The target here is translation initiation factor IF-2 from the spider Caerostris, possibly just one domain of it. The binder is a nanobody, a small antibody domain that grips its target mainly through three loops, CDR1, CDR2 and CDR3. Residues are numbered straight along each chain as shown.

Target sequence: MSVSNIFKKRDLKTVAEELGLSIPASVTILELKDLIINSTVCKDDAEFVKEILATAVEERKQREELEKDEREKKFELEKKRLDNELELARIRAREIPSDLTETSNS

Starting binder sequence: EVQLVESGGGLVQPGGSLRLSCVGSGRTISRNEIGWYRQAPGQEPEFLARINIAGGTNYADSVKGRFTISRDLAKSTVYLQMDYLKPEDTAVYYCNAARGLLNTDAWGQGTQVTVSS

Modelled complex:
Amino acid sequence: MSVSNIFKKRDLKTVAEELGLSIPASVTILELKDLIINSTVCKDDAEFVKEILATAVEERKQREELEKDEREKKFELEKKRLDNELELARIRAREIPSDLTETSNS
Amino acid sequence: EVQLVESGGGLVQPGGSLRLSCVGSGRTISRNEIGWYRQAPGQEPEFLARINIAGGTNYADSVKGRFTISRDLAKSTVYLQMDYLKPEDTAVYYCNAARGLLNTDAWGQGTQVTVSS
Repeated sequence: MSVSNIFKKRDLKTVAEELGLSIPASVTILELKDLIINSTVCKDDAEFVKEILATAVEERKQREELEKDEREKKFELEKKRLDNELELARIRAREIPSDLTETSNS
Repeated sequence: EVQLVESGGGLVQPGGSLRLSCVGSGRTISRNEIGWYRQAPGQEPEFLARINIAGGTNYADSVKGRFTISRDLAKSTVYLQMDYLKPEDTAVYYCNAARGLLNTDAWGQGTQVTVSS
């Protein structure tokens, strides 16, 4: 079984919501699986329920990839901002005590 | 292909009743949330009732107690029973099949309901 086929609790919750099932406020993954499997729609049209589950997993993975890309972009922009601030600070330090950077005698 | 056909509209006197039908192709009725909407000339469309995939129902406050949504999956049909009709109920009535996850949104062509003394 590949990691890409692992179902999360929120995937099962998405399926149950799409099917219009009543979800208890506190529910386990096993209880969600039982709720879906025992539903009339799953008994009558299991292939449809499998399709919905696959779609929910794929939509979640796409959203997670977009969020990862956005975090990486924000990290790179912040890194560039900090690098620029550091370089400006280095330039200002050289301007004030130039004799300290030349190792000599003063 | 998702297809929906409404029927059962017509002319009725105030206080009367009508039952609208929405027949869906294939498994459309069992695989979608089905809703009834109406639109009168010069008015914005109005949600009336819906039945979700599990069979749960929801109603607009304006029609609660007078309209009843139901379905018969064996006949691929969703019904709207309309009781105590008023002239204000005069409109074209549409059924709609929708799924949020797959972004399905299909409409019938409508059936006219006229409530007139």

Everything below, poses and outcomes alike, comes from computed models of the complex and not from laboratory measurement.

In the starting model, the nanobody sits across helices and a loop of the target. From CDR1, Arg27 and Arg31 both form salt bridges with the target's Asp45, and Arg31 also lies against its Phe48. From CDR2, Ile53 fills a greasy patch made by the target's Leu19, Val41 and Phe48, while Ala54 pairs backbone to backbone with Leu19. From CDR3, Leu101 nestles among the target's Thr14, Glu18, Ile52, Thr55 and Ala56, and Leu102 sits beside it on Ile52 and Thr55. This is the current lead at the outset, and each round changes whichever design holds that place.

## Round 1: Ser30Ala + Arg31Asn + Leu101Ile

In CDR1, Ser30 has no steady target contact, while Arg31 bridges to the target's Asp45 and touches Phe48. In CDR3, Leu101 fills the pocket around Ile52, and its backbone hydrogen-bonds to Glu18. Relative to the current lead, would Ser30Ala + Arg31Asn + Leu101Ile be expected to raise or lower the predicted binding?

Lower it, most likely, and by a lot. The model can't place this variant with any confidence, so there are no new contacts to read. Losing Arg31's positive charge opposite Asp45 is a plausible part of the trouble, but the three changes came together and can't be separated here. The current lead stays.

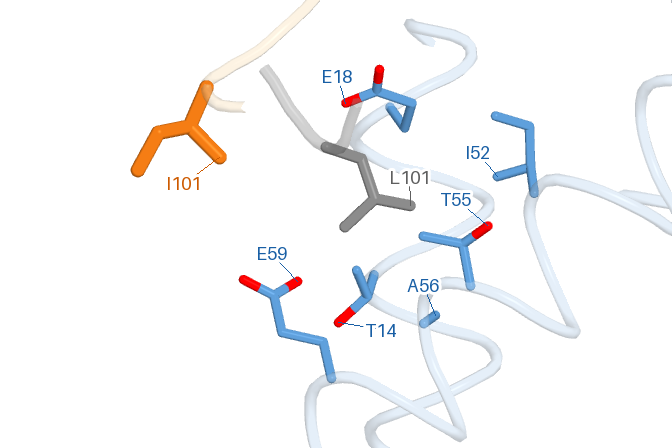
Binder change Leu101Ile, old side chain gray and new one orange, laid onto the earlier pose beside the target's Glu18, Ile52, Thr55 and Ala56 in blue. Here and below, any dashes link polar atoms that lie close in one sampled model; the text follows the consensus of the predictions, so the two can differ.

## Round 2: Gly100Trp

Gly100, in CDR3, has no side chain; its backbone hydrogen-bonds to the target's Glu18. Hey, Gly100Trp: good idea or bad idea for binding?

Neither, really. Predicted binding holds steady, and the current lead stays. Trp100 only grazes Glu18, and neighboring Leu101 loses its contact with the target's Ile52. The large ring seems to find little to rest on here, which may be why its size buys nothing.

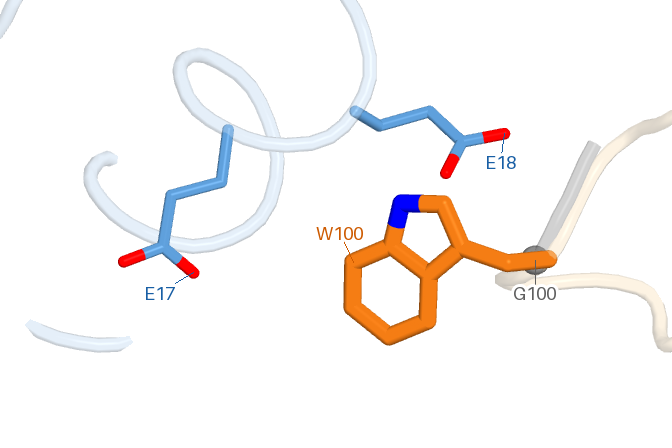
Binder change Gly100Trp near the target's Glu17 and Glu18.

## Round 3: Leu102Arg

Leu102, in CDR3, rests on the target's Ile52 and Thr55. If Leu102Arg went into the binder, would the complex be more or less stable?

About equally stable, by prediction, so the current lead is kept. Arg102 forms salt bridges with the target's Glu18 and Glu59, and the binder's Arg99 picks up one with Glu18 too. Against that, Gly100 loses its backbone hydrogen bond, and Leu101 loses touch with Ile52 and Ala56. The new charge pairs probably just offset the lost greasy contact.

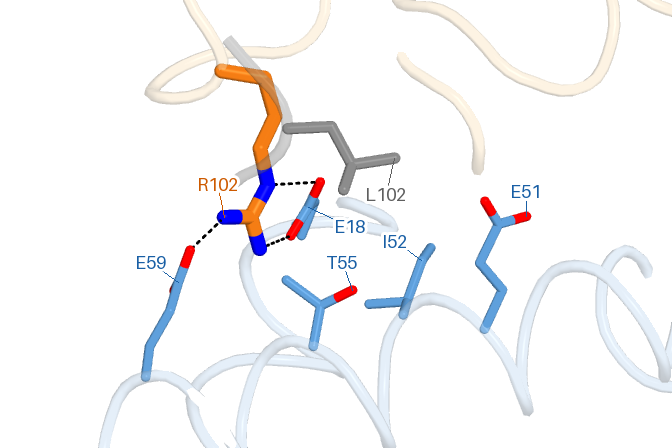
Binder change Leu102Arg near the target's Glu18, Ile52, Thr55 and Glu59.

## Round 4: Arg27Pro + Ile53Arg + Gly100Glu

Arg27, in CDR1, bridges to the target's Asp45. Ile53, in CDR2, covers Leu19, Val41 and Phe48. Gly100 offers its backbone to Glu18. Which better describes the variant with all three replaced: a stronger binder than the current lead, or a weaker one?

A much weaker one, according to the prediction. No trustworthy placement emerges, so the contacts can't say which change matters most. Charge offers a likely reason: the trio removes a positive residue facing Asp45 and adds a negative one beside Glu18. The current lead is unchanged.

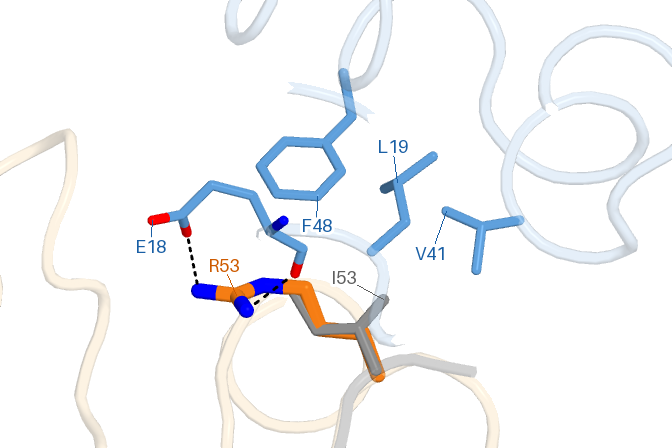
Binder change Ile53Arg near the target's Leu19, Val41 and Phe48.

## Round 5: Ile53Leu + Ala54Val + Leu101Asp

Two of these sit in CDR2: Ile53 on its greasy patch, and Ala54, which pairs with Leu19's backbone and touches Gly20. The third, Leu101, fills the CDR3 pocket. I'd be much obliged if you could tell me whether Ile53Leu + Ala54Val + Leu101Asp improves the affinity of this binder.

No, predicted affinity drops, and the current lead remains. The binder settles in a different pose: Leu53 now meets the target's Phe48, Glu51, Ile52 and Thr55, Val54 meets Thr14, Thr55, Ala56 and Glu59, and Asp101 has no steady partner. A negative, water-loving Asp is a poor match for Leu101's old pocket, which may have helped push the binder elsewhere, though the changes aren't separated.

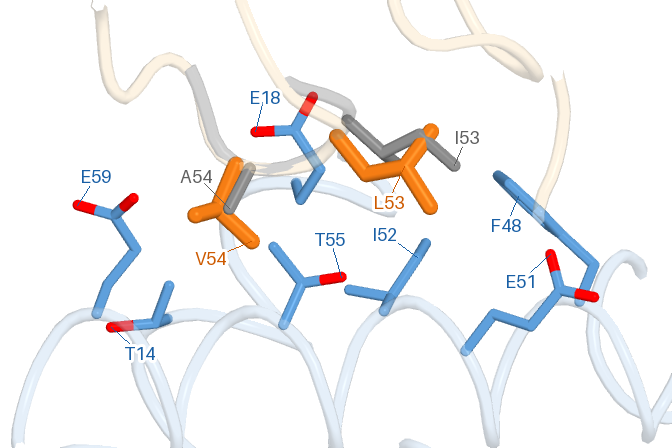
Binder changes Ile53Leu and Ala54Val in the new pose, with the old binder laid on, near the target's Thr14, Phe48, Ile52 and Thr55.

## Round 6: Arg31Asn

Now Arg31 changes alone. It holds the target's Asp45 by a salt bridge and lies against Phe48. Relative to the current lead, is Arg31Asn expected to raise or lower the predicted binding?

Lower it, most likely, and sharply. The model no longer commits to a pose, and the current lead stands. Since this is the only change, the predicted loss belongs to it. Asn is shorter and uncharged, so it can't replace the salt bridge to Asp45, which is the likely reason.

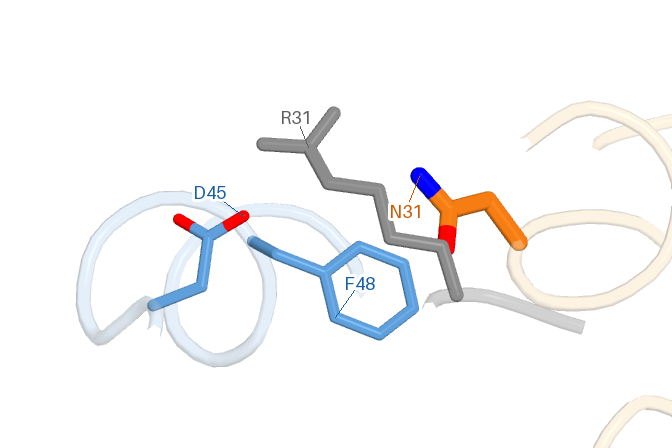
Binder change Arg31Asn near the target's Asp45 and Phe48.

## Round 7: Arg31Phe + Arg99Leu + Leu101Ile

Arg31 is in its usual place on Asp45 and Phe48. Arg99, in CDR3, also lies against the target's Phe48, and Leu101 fills its pocket. Hey, Arg31Phe + Arg99Leu + Leu101Ile: good idea or bad idea?

Bad idea; predicted binding falls steeply, and the current lead holds. Again there is no placement worth reading. Phe can't form Arg31's salt bridge, a likely contributor, but the shares of the other two changes remain unknown.

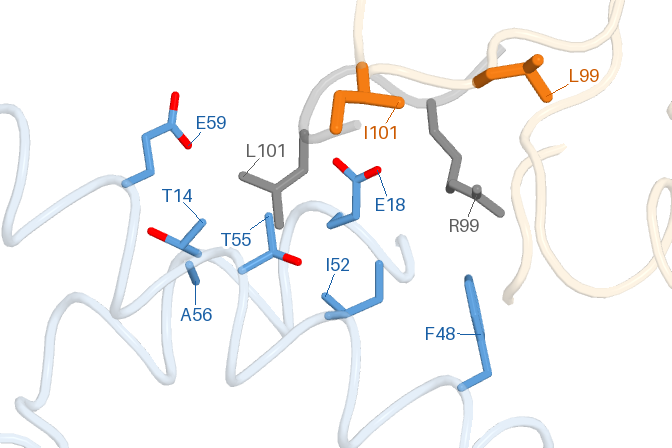
Binder changes Arg99Leu and Leu101Ile, laid onto the earlier pose, near the target's Phe48, Ile52, Thr55 and Ala56.

## Round 8: Arg27Lys + Arg31Trp + Leu102Thr

Arg27 and Arg31 both bridge to the target's Asp45, and Leu102 rests on Ile52 and Thr55. With Arg27Lys + Arg31Trp + Leu102Thr in the binder, would the complex be more or less stable?

Far less stable, the model suggests, so nothing is carried forward. The pose is too uncertain to give contacts. Trp is large and aromatic but has no charge to offer Asp45, which may matter here; the three changes can't be untangled.

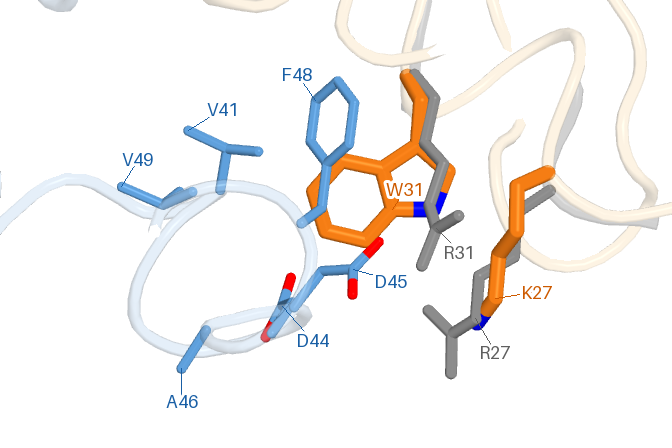
Binder changes Arg27Lys and Arg31Trp, laid onto the earlier pose, near the target's Asp45 and Phe48.

## Round 9: Arg31Lys + Ala54Leu + Leu102Tyr

Arg31 bridges to Asp45, Ala54 sits close to the target's Leu19 and Gly20, and Leu102 covers Ile52 and Thr55. Is the variant with Arg31Lys + Ala54Leu + Leu102Tyr a stronger binder than the current lead, or a weaker one?

A far weaker one, as predicted, and the current lead stays put. No reliable pose comes back. Lys keeps the positive charge at 31, so charge loss can't be the explanation this time. The extra bulk of Leu54 is one suspect, but the round doesn't isolate it.

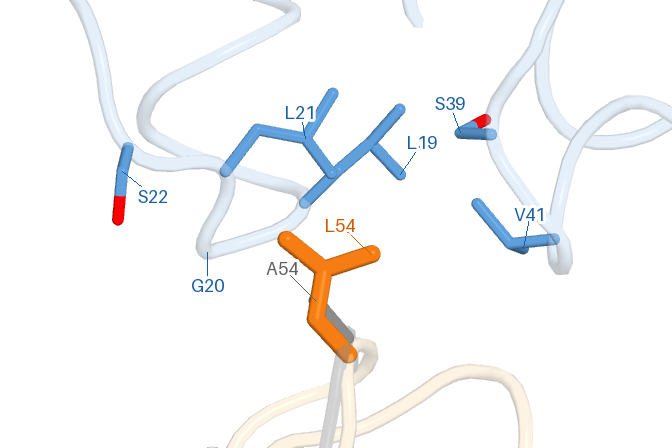
Binder change Ala54Leu, laid onto the earlier pose, near the target's Leu19, Gly20 and Leu21.

## Round 10: Ile53Leu

Ile53 covers the target's Leu19, Val41 and Phe48. Could you kindly say whether Ile53Leu, on its own, improves the affinity?

No, affinity is predicted to be steady, and the current lead doesn't change. Leu53 keeps Leu19 and Phe48 but lets go of Val41, and Gly100's backbone hydrogen bond to Glu18 disappears. One greasy side chain replaces another of the same size, which probably explains the small effect.

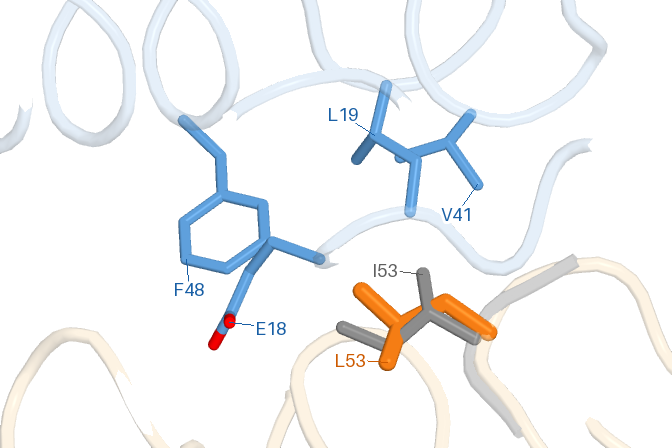
Binder change Ile53Leu near the target's Leu19, Val41 and Phe48.

## Round 11: Asn52Glu

Asn52, in CDR2, touches the target's Gly20. Relative to the current lead, would Asn52Glu be expected to raise or lower the predicted binding?

Lower it, most likely, so the current lead stays. Yet Glu52 still touches Gly20, and the only listed loss is Ala54's contact with that same glycine. The contacts don't really account for the predicted drop. An added negative charge near a target surface that carries several acidic residues may be unwelcome.

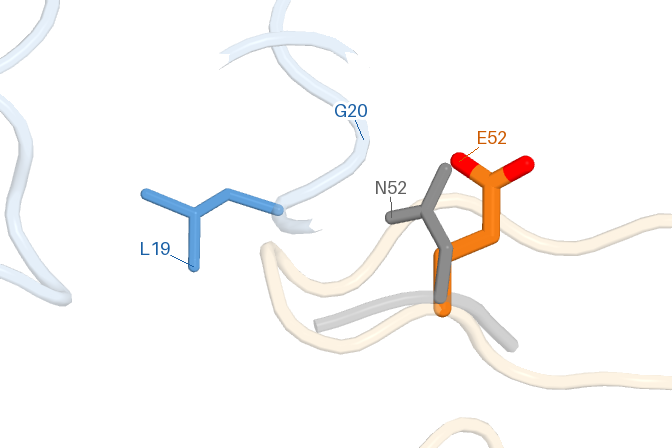
Binder change Asn52Glu near the target's Leu19 and Gly20.

## Round 12: Asn52Gly + Arg99Tyr + Leu101Tyr

Asn52 touches Gly20, Arg99 lies on Phe48, and Leu101 fills the CDR3 pocket. Hey, what about Asn52Gly + Arg99Tyr + Leu101Tyr: good idea or bad?

Bad idea; predicted binding drops, and the current lead survives. Oddly, the contacts look busy. Tyr99 hydrogen-bonds to the target's Glu18 and touches Phe48 and Ile52, while Tyr101 keeps the old pocket, adds Glu59 and hydrogen-bonds to Ala56's backbone. On the debit side, Gly52 touches nothing steadily, Ile53 leaves Leu19, and Gly100's backbone hydrogen bond goes. The tally doesn't explain the result.

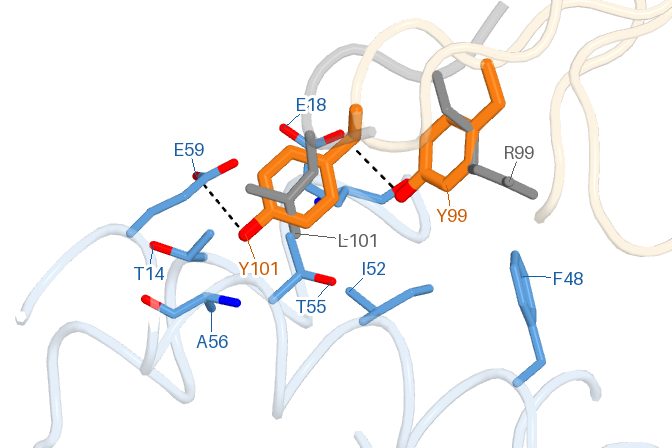
Binder changes Arg99Tyr and Leu101Tyr near the target's Glu18, Phe48, Ile52 and Ala56.

## Round 13: Ala54Met

Ala54 pairs with Leu19's backbone and touches Gly20. If Ala54Met went in alone, would the complex be more or less stable?

Much less stable, by prediction, and the current lead is retained. The model finds no pose it can stand behind. Met is far bulkier than Ala, and there may be no room for it where the backbone runs so close to the target.

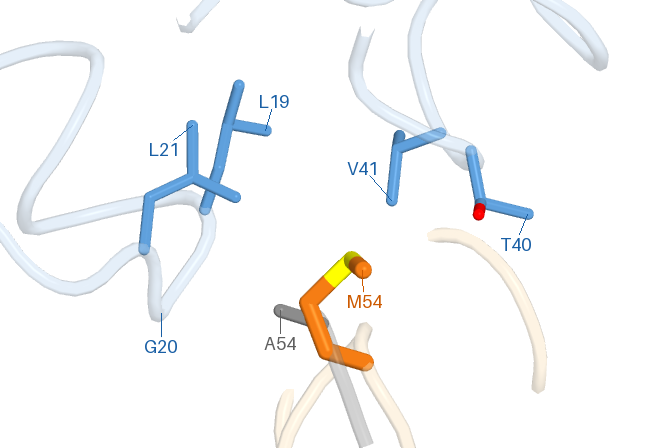
Binder change Ala54Met near the target's Leu19, Gly20 and Leu21.

## Round 14: Ile53Thr

Ile53 is still on its patch of Leu19, Val41 and Phe48. Which is the Ile53Thr variant: a stronger binder than the current lead, or a weaker one?

A much weaker one, the prediction says, and the current lead stays. No dependable pose forms. Thr is smaller and more polar than Ile, so it likely gives that greasy patch too little.

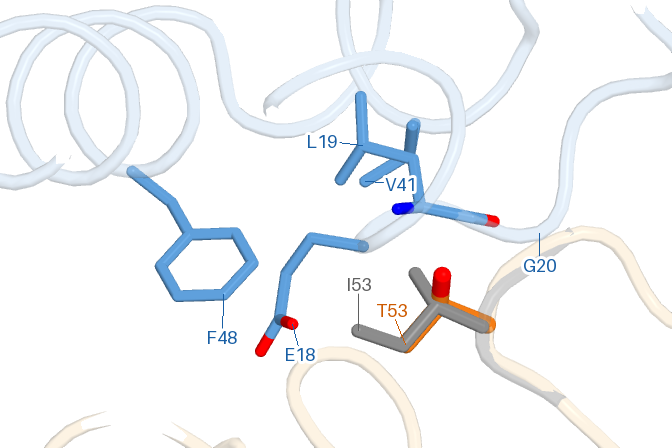
Binder change Ile53Thr, laid onto the earlier pose, near the target's Leu19, Val41 and Phe48.

## Round 15: Asn52Ser + Leu101Tyr + Leu102Tyr

Asn52 touches Gly20, and Leu101 and Leu102 together cover the target's Ile52 and Thr55. I'd be grateful to know: does Asn52Ser + Leu101Tyr + Leu102Tyr improve the affinity?

No, predicted affinity drops, and the current lead remains. The binder shifts to another pose, where Ser52 hydrogen-bonds to the target's Glu59, Tyr101 hydrogen-bonds to Asp45 and touches Phe48, and Tyr102 has no steady contact. Giving up the greasy contact with Ile52 is a likely cost, shared among changes that can't be split.

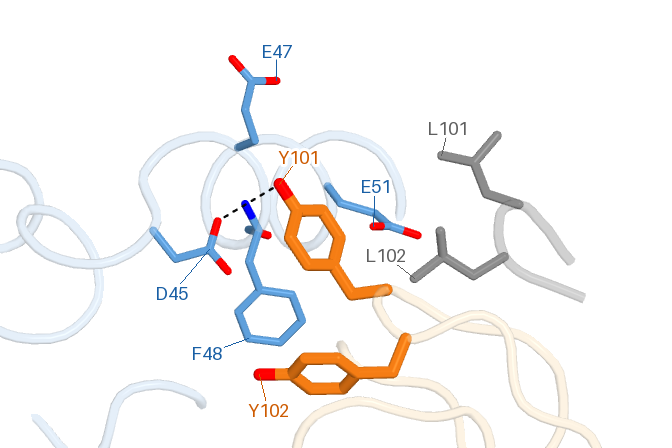
Binder changes Leu101Tyr and Leu102Tyr in the new pose, with the old binder laid on, near the target's Asp45, Phe48 and Glu51.

## Round 16: Asn52Ala + Ile53Met + Leu102Trp

Asn52 touches Gly20, Ile53 covers Leu19, Val41 and Phe48, and Leu102 rests on Ile52 and Thr55. Relative to the current lead, would Asn52Ala + Ile53Met + Leu102Trp be expected to raise or lower the predicted binding?

Raise it, most likely. All three changes are carried forward in a new current lead. Trp102 covers the target's Phe48, Glu51, Ile52 and Thr55, a wider spread than Leu102 had. Met53 swaps Val41 for Glu18 while keeping Leu19 and Phe48, and Ala52 only skims Leu19 and Gly20. The broad aromatic ring of Trp may account for part of the predicted gain, but the three changes arrive together, so none can claim it.

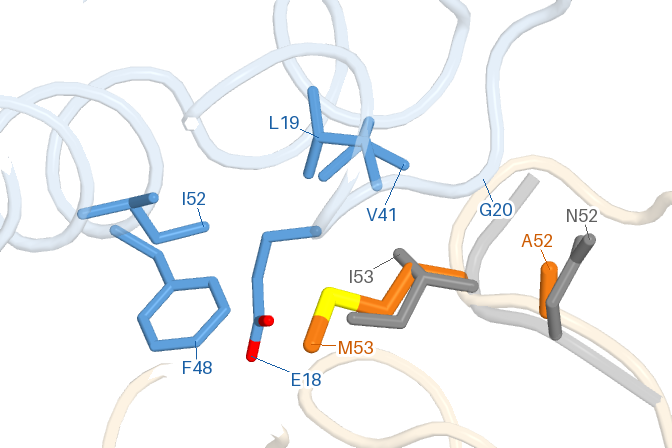
Binder changes Asn52Ala and Ile53Met near the target's Glu18, Leu19, Gly20 and Phe48.

## Round 17: Arg27Lys + Arg31Tyr + Met53Ile

In the new lead, Arg27 and Arg31 still bridge to Asp45, and Met53 touches Glu18, Leu19 and Phe48. Hey, Arg27Lys + Arg31Tyr + Met53Ile: good idea or bad idea?

Bad idea; binding is predicted to plunge, and the current lead stays. The pose can't be trusted enough to read. Tyr31 carries no positive charge for Asp45, a likely factor, though the other two changes may contribute.

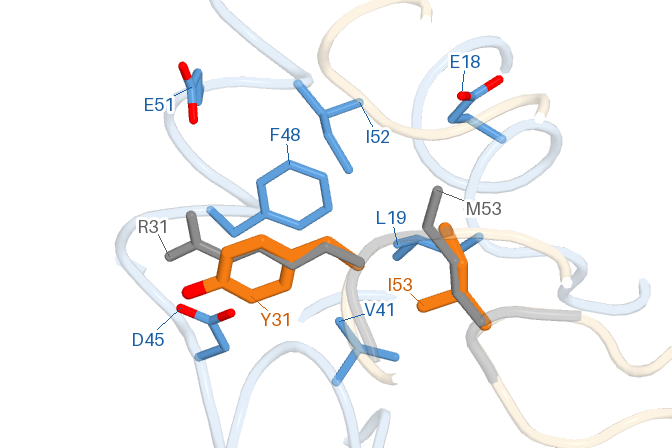
Binder changes Arg31Tyr and Met53Ile, laid onto the earlier pose, near the target's Leu19, Asp45 and Phe48.

## Round 18: Gly100Lys

Gly100 still offers its backbone to Glu18. With Gly100Lys, is the complex more or less stable?

More stable, by prediction, and Lys100 joins the current lead. The listed contact is the same as before: a backbone hydrogen bond to Glu18. The contacts therefore don't show where the gain comes from. A positive charge close to the acidic Glu18 is a reasonable guess.

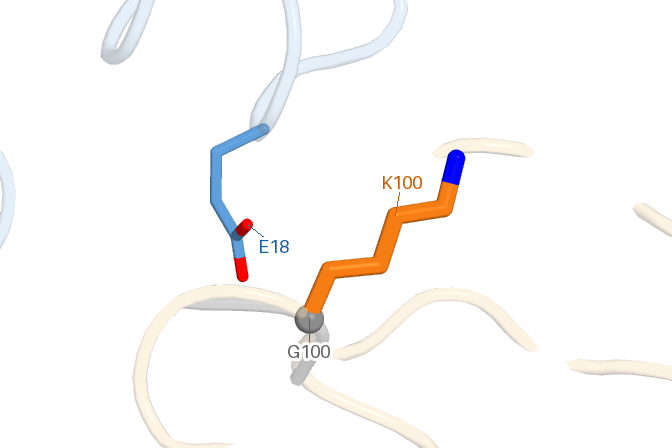
Binder change Gly100Lys near the target's Glu18.

## What this target wants from a binder

The best design overall is the one from this last round, carrying Asn52Ala, Ile53Met, Gly100Lys and Leu102Trp. Its predicted gain over the start is large, though confidence in the modelled interface is only moderate.

Final binder sequence: EVQLVESGGGLVQPGGSLRLSCVGSGRTISRNEIGWYRQAPGQEPEFLARIAMAGGTNYADSVKGRFTISRDLAKSTVYLQMDYLKPEDTAVYYCNAARKLWNTDAWGQGTQVTVSS

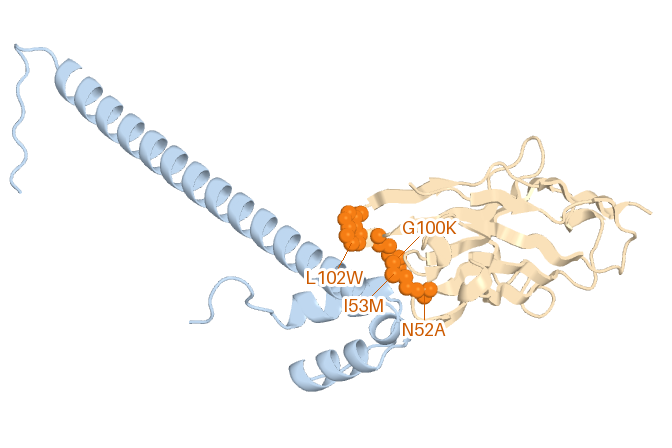
The whole final complex, target pale blue and binder pale orange, with the changed side chains Ala52, Met53, Lys100 and Trp102 as orange spheres.

The predictions favor keeping Arg at 31, facing the target's Asp45 and Phe48. Asn alone costs a great deal, and every other replacement there sits in a losing combination, even Lys. Arg27 meets the same Asp45 and is best left alone, though it never changes by itself.

Position 53 wants a greasy side chain for Leu19 and Phe48: Ile and Leu score alike, Met belongs to a winning set, and Thr fails. Position 54 wants to stay small, since Met alone fails badly and both Val and Leu appear only in losing sets. At 52, avoid Glu; Ala is acceptable within a winning set.

In CDR3, keep Leu101 in its pocket, as Ile, Asp and Tyr all turn up only in losing combinations. At 102, Trp looks promising over Ile52 and Thr55 but is untested alone, and Arg merely breaks even. At 100, beside Glu18, Lys helps, Trp adds nothing, and Glu appears only in a failed trio. In short, the predictions favor positive charge toward the target's acidic residues, greasy side chains over its greasy patches, and no extra bulk at 54.